# Shaping a minibinder for a GatB/YqeY protein

The target is a GatB/YqeY domain-containing protein from Candidatus Nomurabacteria, or possibly one domain of it.

Target sequence: MLHEQVKNGVKEAMLAKDAGLLKARRNILAAFTNELVAQKRKPIESLSDEEALKVIERMVKKAKKAIEMFKQGGRADLVAEEEAEIKIFESYLSR

Starting binder sequence: GDAELEAELERAMAQPPPKSIREADAFEALVKELVNRAYDSGNPELIRLAREAWADFLSKMPMSNQ

Predicted structure:
């Protein structure tokens, strides 16, 4: 299950000591929790794969919009961070 | 009762981050139980506190297994 895959990806992030991967996965988990609460479900439940994919797709869409804003503001540092995070989000969508 | 559950939720949020996968799994199980009890109570204040406790757990979770 995709939701559990995101939770269980902790080992890779910690073993690689990859702060960006850790941050990206925490952002996904937070978004999953927010979706559950928005649906009036317990935050400890798991989303279905269909639900989880929709959440991640929304995150990618928002991140792409943020990239355009950062480019217009001349913030190449923030663009680079957001692009790295999007690649992580997209890795869950290609399944 | 509600007062006892409130204290348990607050104690959970006061815990330091778990240092291992096994500690994280045990901590998750504890917080899930408290969240279930809070939701079963129907008490809006306990439900709000349970959401905070879960968010707190996620922010502390070592990501190696979760």
């Amino acid at each position: 299950m995709l939701h559990e895959q995101v939770k269980n990806g902790v080992k890779e992030a910690m073993l690689a000591k990859d702060a960006g991967l850790l941050k990206a996965r925490r952002n996904i988990l937070a978004a999953f929790t927010n979706e559950l609460v928005a649906q009036k479900r317990k935050p400890i439940e798991s989303l279905s794969d269909e639900e989880a994919l929709k959440v991640i797709e929304r995150m990618v869409k928002k991140a792409k919009k943020a990239i355009e804003m950062f480019k217009q503001g001349g913030r190449a540092d923030l663009v680079a961070e957001e692009e790295a995070e999007i690649k992580i989000f997209e890795s869950y969508l290609s399944r | 009762g509600d007062a006892e559950l409130e204290a348990e939720l607050e104690r959970a949020m006061a815990q330091p981050p778990p240092k291992s996968i096994r500690e994280a799994d045990a901590f998750e199980a504890l917080v899930k139980e408290l969240v279930n009890r809070a939701y079963d109570s129907g008490n809006p204040e306990l439900i709000r506190l349970a959401r905070e406790a879960w968010a707190d757990f996620l922010s502390k979770m070592p990501m190696s297994n979760q």

Every structure and binding effect described here is computed rather than measured.

## The C-terminal tail and first helix

Does the S64I variant have less predicted affinity for the target than the starting design? No, it has about the same. S64, in the binder's tail, has no lasting contact, while isoleucine rests against the target's M14. That hydrophobic contact brings no clear gain, so the starting design stays.

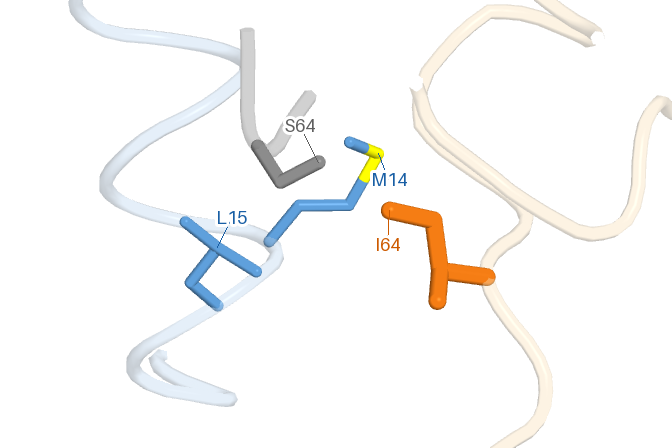
S64I near the target's M14 and L15, with the old binder laid onto the new pose, the old side chain in gray, the new one in orange and target residues in blue. Each close-up shows one of several predicted models, with close polar atoms joined by dashes; the text goes by what most predictions agree on, which may be fewer bonds.

Suppose M63F is introduced instead. Is binding predicted to drop? No, it stays about level. The tail's flexible methionine lies against the target's L22 and R26, whereas the rigid ring only grazes M14 and R26. The methionine's contacts seem to count for little, and the mutation is not kept.

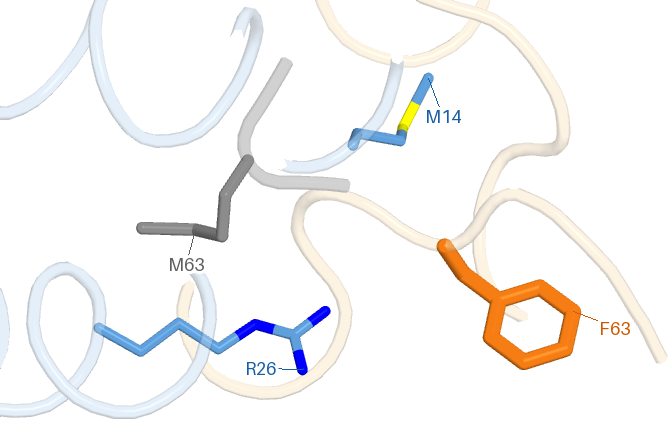
M63F with the target's M14 and R26, the old binder laid onto the new pose.

How does M63Y affect the modelled complex? Its stability hardly changes. Tyrosine gives up the contacts with the target's L22 and R26 and settles nowhere else, which again suggests that M63 is no anchor. Methionine stays.

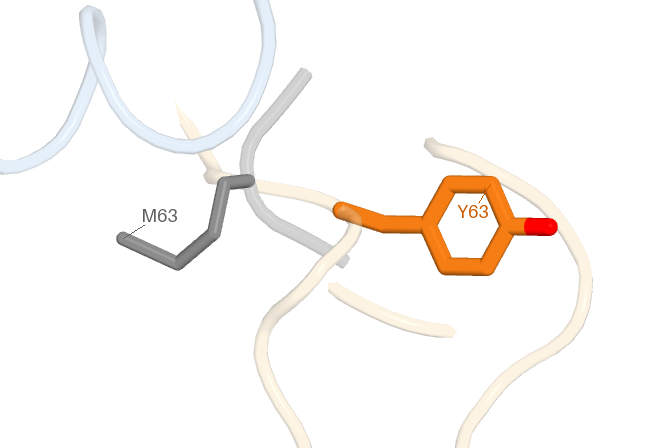
M63Y, with the old binder laid onto the new pose and no target residue near enough to draw.

Is the S64N variant expected to hold the target less tightly? No, about as tightly. Unlike serine, asparagine leans on the target's K17, but a polar residue here does no more than the greasy one did. The design remains unchanged.

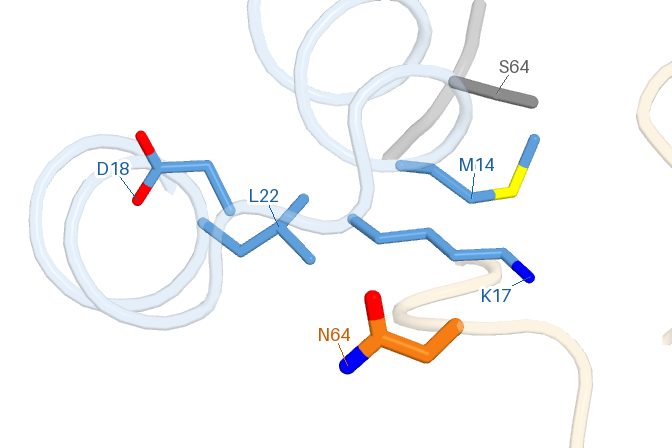
S64N with the target's M14, K17, D18 and L22, the old binder laid onto the new pose.

If E6L is introduced, is binding predicted to fall? No, it holds roughly steady. Position 6, in the binder's first helix, has no regular contact with the target as either glutamate or leucine, so the added hydrophobic surface has no partner there. E6 stays.

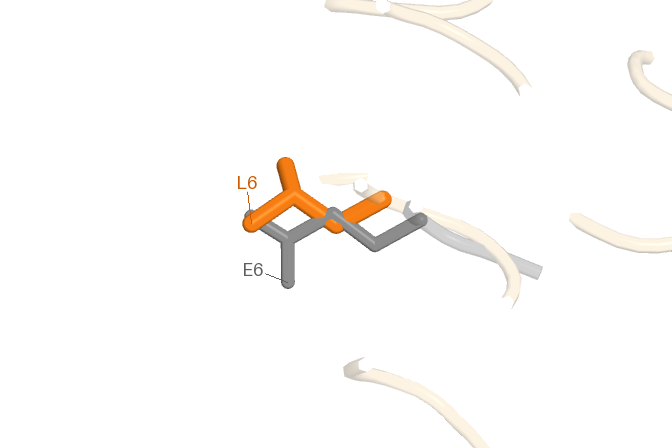
E6L, with no target residue close enough to show.

## The second and third helices

What does E28W do to the modelled bound state? It destabilises it. E28, in the binder's second helix, forms a salt bridge with the target's K7, and the tryptophan variant cannot be placed on the target with confidence. Trading a complementary charge for a bulky neutral ring is the likely cost, and E28 is retained.

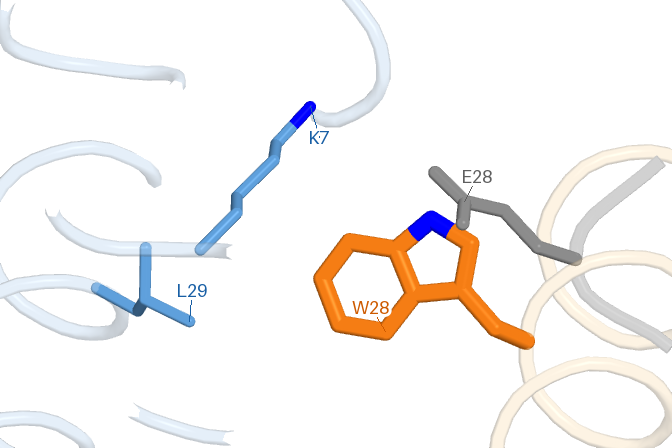
E28W with the target's K7 and L29.

Does the R51Q variant have less predicted affinity than the starting design? No, it has more. Arginine and glutamine both sit against the target's V37 from the binder's third helix, so the contacts do not explain the gain. Shedding a positive charge may help near the target's R41 and K42. This becomes the best design so far.

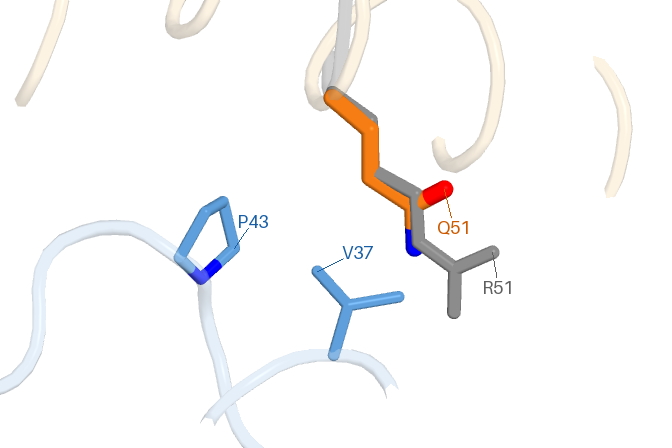
R51Q with the target's V37 and P43.

Assume L58R is added to it. Is binding predicted to drop? Yes, sharply. L58, further along the third helix, makes a hydrophobic contact with the target's L29, and the arginine variant has no reliable bound arrangement. A long, charged side chain probably suits this nonpolar spot poorly, so leucine stays.

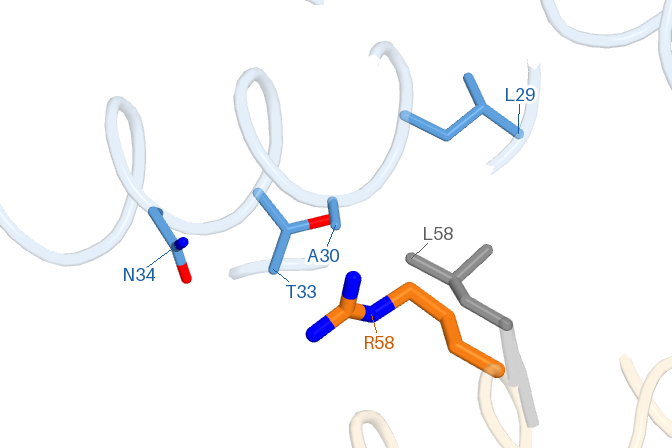
L58R with the target's L29, A30, T33 and N34.

## The tail and the surface around the target's M14

How does P62K affect the modelled complex? It stabilises it. The tail's proline lies against the target's M14 and hydrogen-bonds to R26 through its backbone, while lysine only brushes M14, L22 and R26.

The neighbours adjust: the binder's S59 gains a backbone hydrogen bond to R26, M61 meets M14, and M63 leaves R26. Removing proline's rigid ring may let the tail settle more comfortably. P62K joins R51Q in the best design so far.

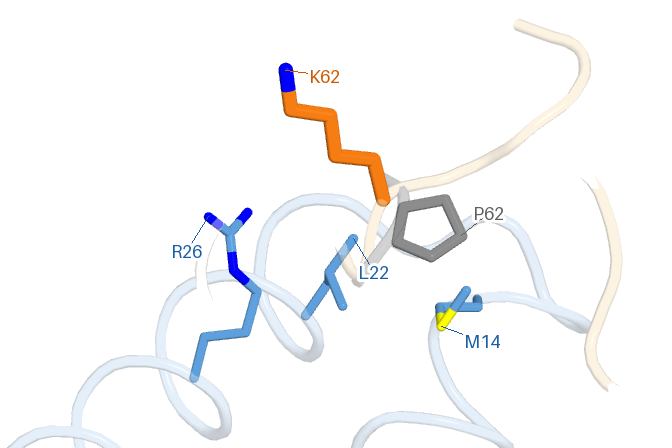
P62K with the target's M14, L22 and R26.

Does a variant with both A24V and M63V retain less predicted affinity? No, it has far more. In the second helix, valine 24 reaches the target's M14, which alanine did not steadily touch. In the tail, M63 now lies on the target's K17 and A19, and valine keeps these while adding L22. The binder's M61 loses contact with the target's K11.

Closer hydrophobic packing could account for the gain, though neither mutation can be credited alone. Both are carried forward.

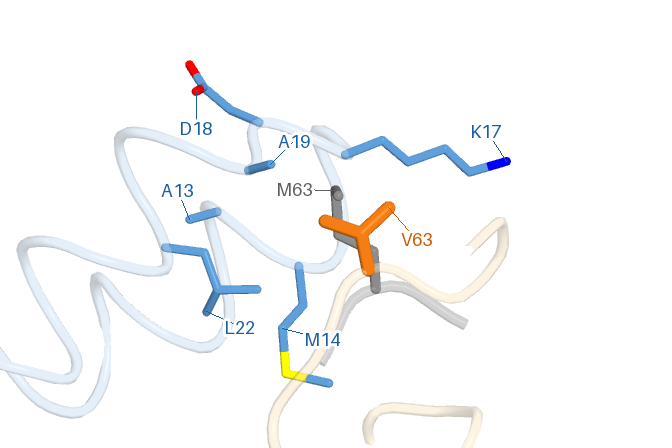
M63V with the target's A13, M14, K17, D18, A19 and L22.

Suppose Q15R and V63F come next, together. Is binding predicted to weaken? No, it strengthens. Position 15, in a binder loop, has no persistent target contact before or after. F63 leaves valine's spot by the target's K17, A19 and L22 to lie on M14 and L15, a nonpolar surface that suits a ring. The binder's L58 gains a backbone hydrogen bond to the target's R26 as M61 loses its own.

Phenylalanine made no difference here in the starting design, so its value may depend on the intervening changes, or R15 may help indirectly. Both mutations enter the best design so far.

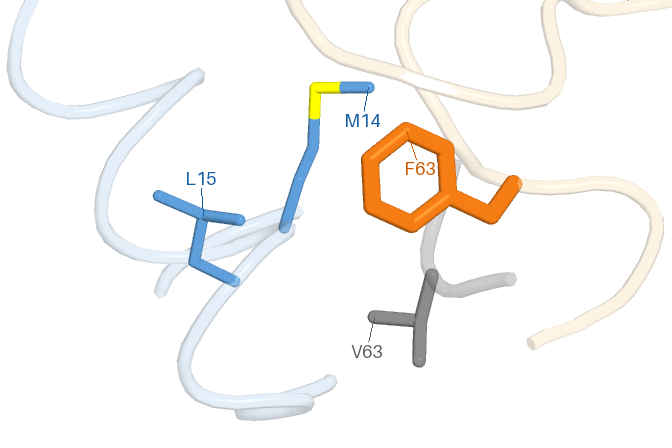
V63F with the target's M14 and L15, the old binder laid onto the new pose.

## Helix contacts, from the target's K7 to I44

What is the effect of K32L with Q51H on the modelled bound state? It is strongly destabilised. The binder's K32 rests on the target's I44, close to the like-charged K7, and Q51 rests on V37. Leucine might seem a natural way to remove that repulsion, but the double variant yields no trustworthy complex. Either mutation could be responsible, and neither is kept.

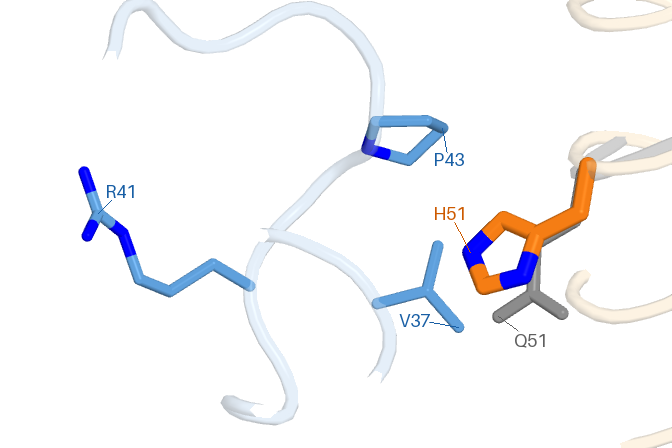
Q51H with the target's V37, R41 and P43, the variant laid onto the earlier design's pose.

Does the L58Y variant have less predicted affinity than the best design so far? Yes, it does. Tyrosine preserves leucine's contact with the target's L29 and its backbone hydrogen bond to R26, but the binder's W54 loses a hydrogen bond to the target's T33. The larger side chain may nudge the helix out of position, so L58 remains.

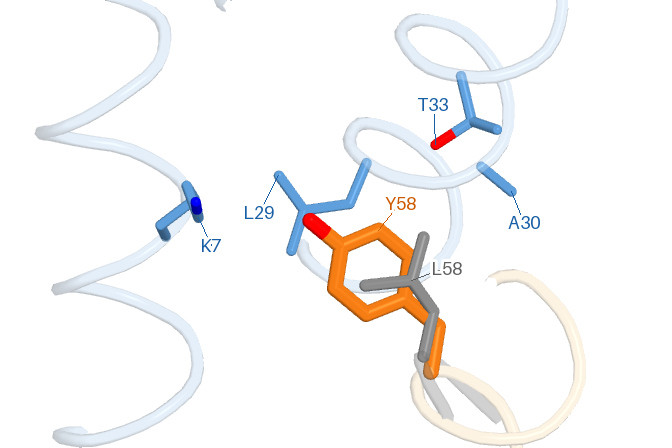
L58Y with the target's K7, L29, A30 and T33.

If I21Y and D25S are introduced in the second helix, is binding predicted to drop? Yes, by a lot. I21 nestles against the target's K11, M14 and L15, and tyrosine loses M14. Serine gives up D25's salt bridge to K11 and finds no replacement. The binder's E28 picks up a bridge to K11, apparently without making up the difference. Either loss could matter, and the pair is set aside.

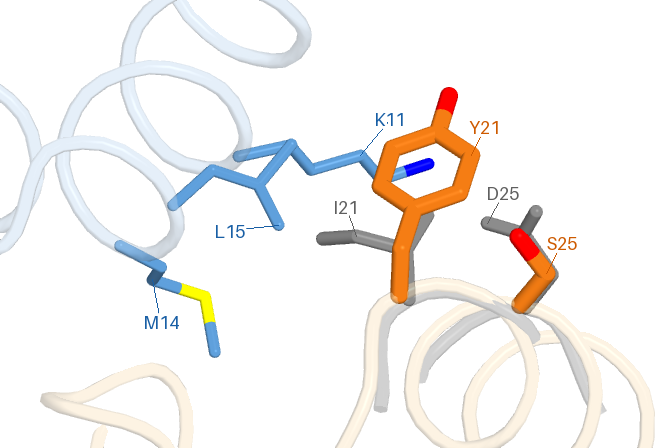
I21Y and D25S with the target's K11, M14 and L15.

How does V35T affect the modelled complex? It leaves it about as stable. Threonine has nearly valine's shape and sits against the same target residues, P43 and I44, while the binder's Q51 gains contact with P43. Shape may matter more here than strict hydrophobicity. With no clear gain, V35 stays.

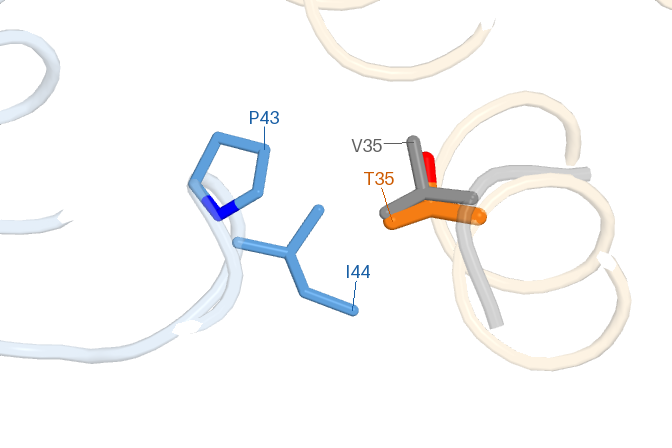
V35T with the target's P43 and I44.

Is a variant with D25F and Q66R expected to retain less affinity? Yes, much less. F25 lies against the target's K11 but cannot pair with its charge as aspartate does. At the tail's tip, arginine loses Q66's faint contact with the target's M14 and K17. The binder's E28 again bridges to K11, and M61 regains its backbone hydrogen bond to R26.

Both variants lacking D25 fare much worse, which points to its salt bridge, although each carries a second mutation. Neither change is adopted.

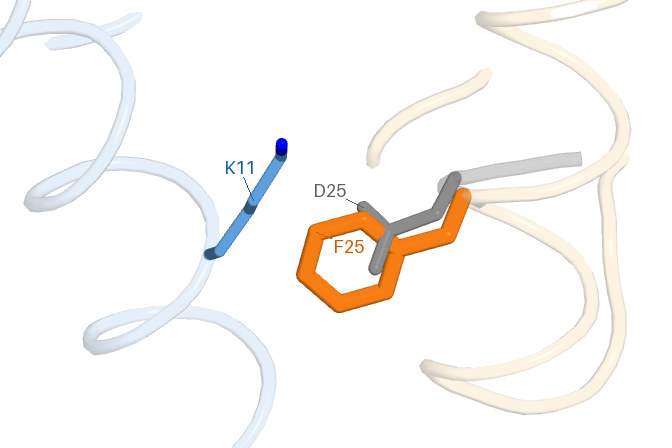
D25F with the target's K11.

Assume K32P is introduced alone. Is binding predicted to fall? Yes, steeply. Lysine's contact with the target's I44 gives way to a complex too uncertain to interpret. Proline lacks the backbone hydrogen a helix needs and may distort the second helix, but the leucine variant also fared badly, so lysine's own fit could matter too. K32 is kept.

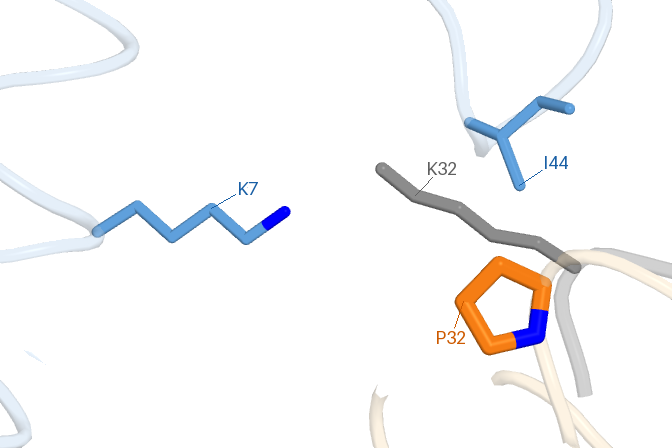
K32P with the target's K7 and I44.

## The tail and the end of the third helix

What does Q66D do to the modelled bound state? It destabilises it. Glutamine only skims the target's M14 and K17, and aspartate makes no lasting contact, despite having the opposite charge to K17. So slight a contact does not readily explain the loss. Q66 stays.

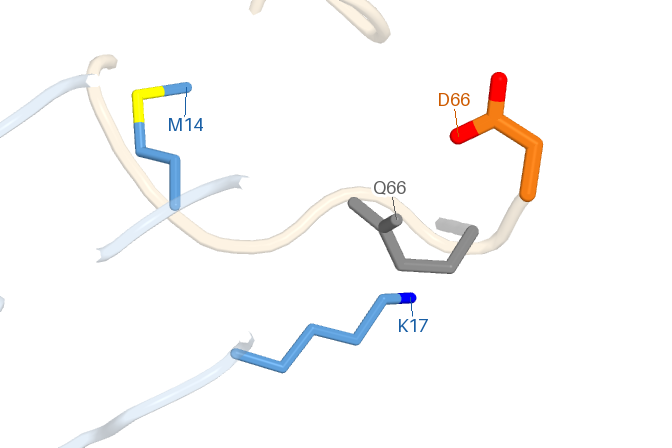
Q66D with the target's M14 and K17.

Does a variant with L58F and K62E have less predicted affinity than the best design so far? Yes, far less. F58 keeps leucine's contact with the target's L29 and the backbone hydrogen bond to R26, but the binder's W54 loses its bond to T33, just as with tyrosine. E62 still grazes the target's M14 and L22 but loses lysine's light touch on R26, opposite charge notwithstanding. A ring at 58 may again be intruding, though the two effects cannot be separated. Neither mutation is kept.

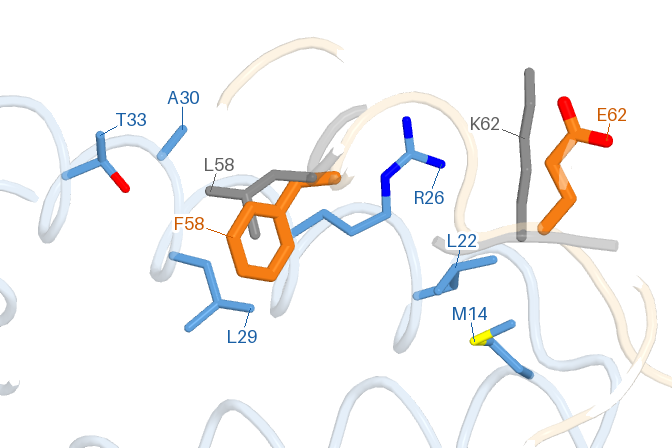
L58F and K62E with the target's M14, L22, R26, L29, A30 and T33.

## The whole interface

The best design overall carries Q15R, A24V, R51Q, P62K and M63F. It is predicted to bind far better than the starting design, and its interface is modelled with confidence.

Final binder sequence: GDAELEAELERAMARPPPKSIREVDAFEALVKELVNRAYDSGNPELIRLAQEAWADFLSKMKFSNQ

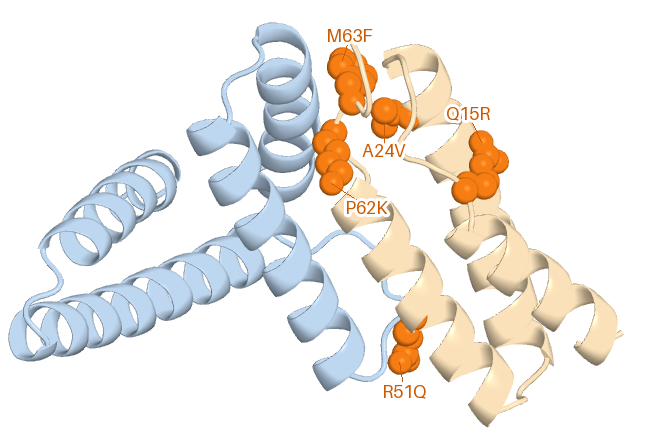
The final complex, with the target in pale blue, the binder in pale orange and side chains that differ from the start as orange spheres.

The predictions favor nonpolar cover for the target's M14 and L15, supplied here by the binder's I21, V24 and F63, with M61 against the target's V10 and K11. They also favor acidic residues at binder positions 25 and 28, facing the target's K11 and K7.

In the middle, the preferred residue at binder position 58 is leucine, resting on the target's L29, while the backbone at 58 and 59 bonds to R26. The binder's W54, never varied, hydrogen-bonds to the target's T33 and the backbone of P43. Around the target's loop from K42 to I44, the binder uses K32, a small branched residue at 35, and the untested N36 and Y39. Neutral glutamine is preferred to arginine at binder position 51, and lysine to proline at 62.

The predictions argue against giving up either acidic residue, putting arginine or an aromatic ring at 58, placing proline at 32, or ending the tail with aspartate. They also suggest that a new contact or an opposite charge in the tail is not enough by itself: it has to fit with the rest of the interface.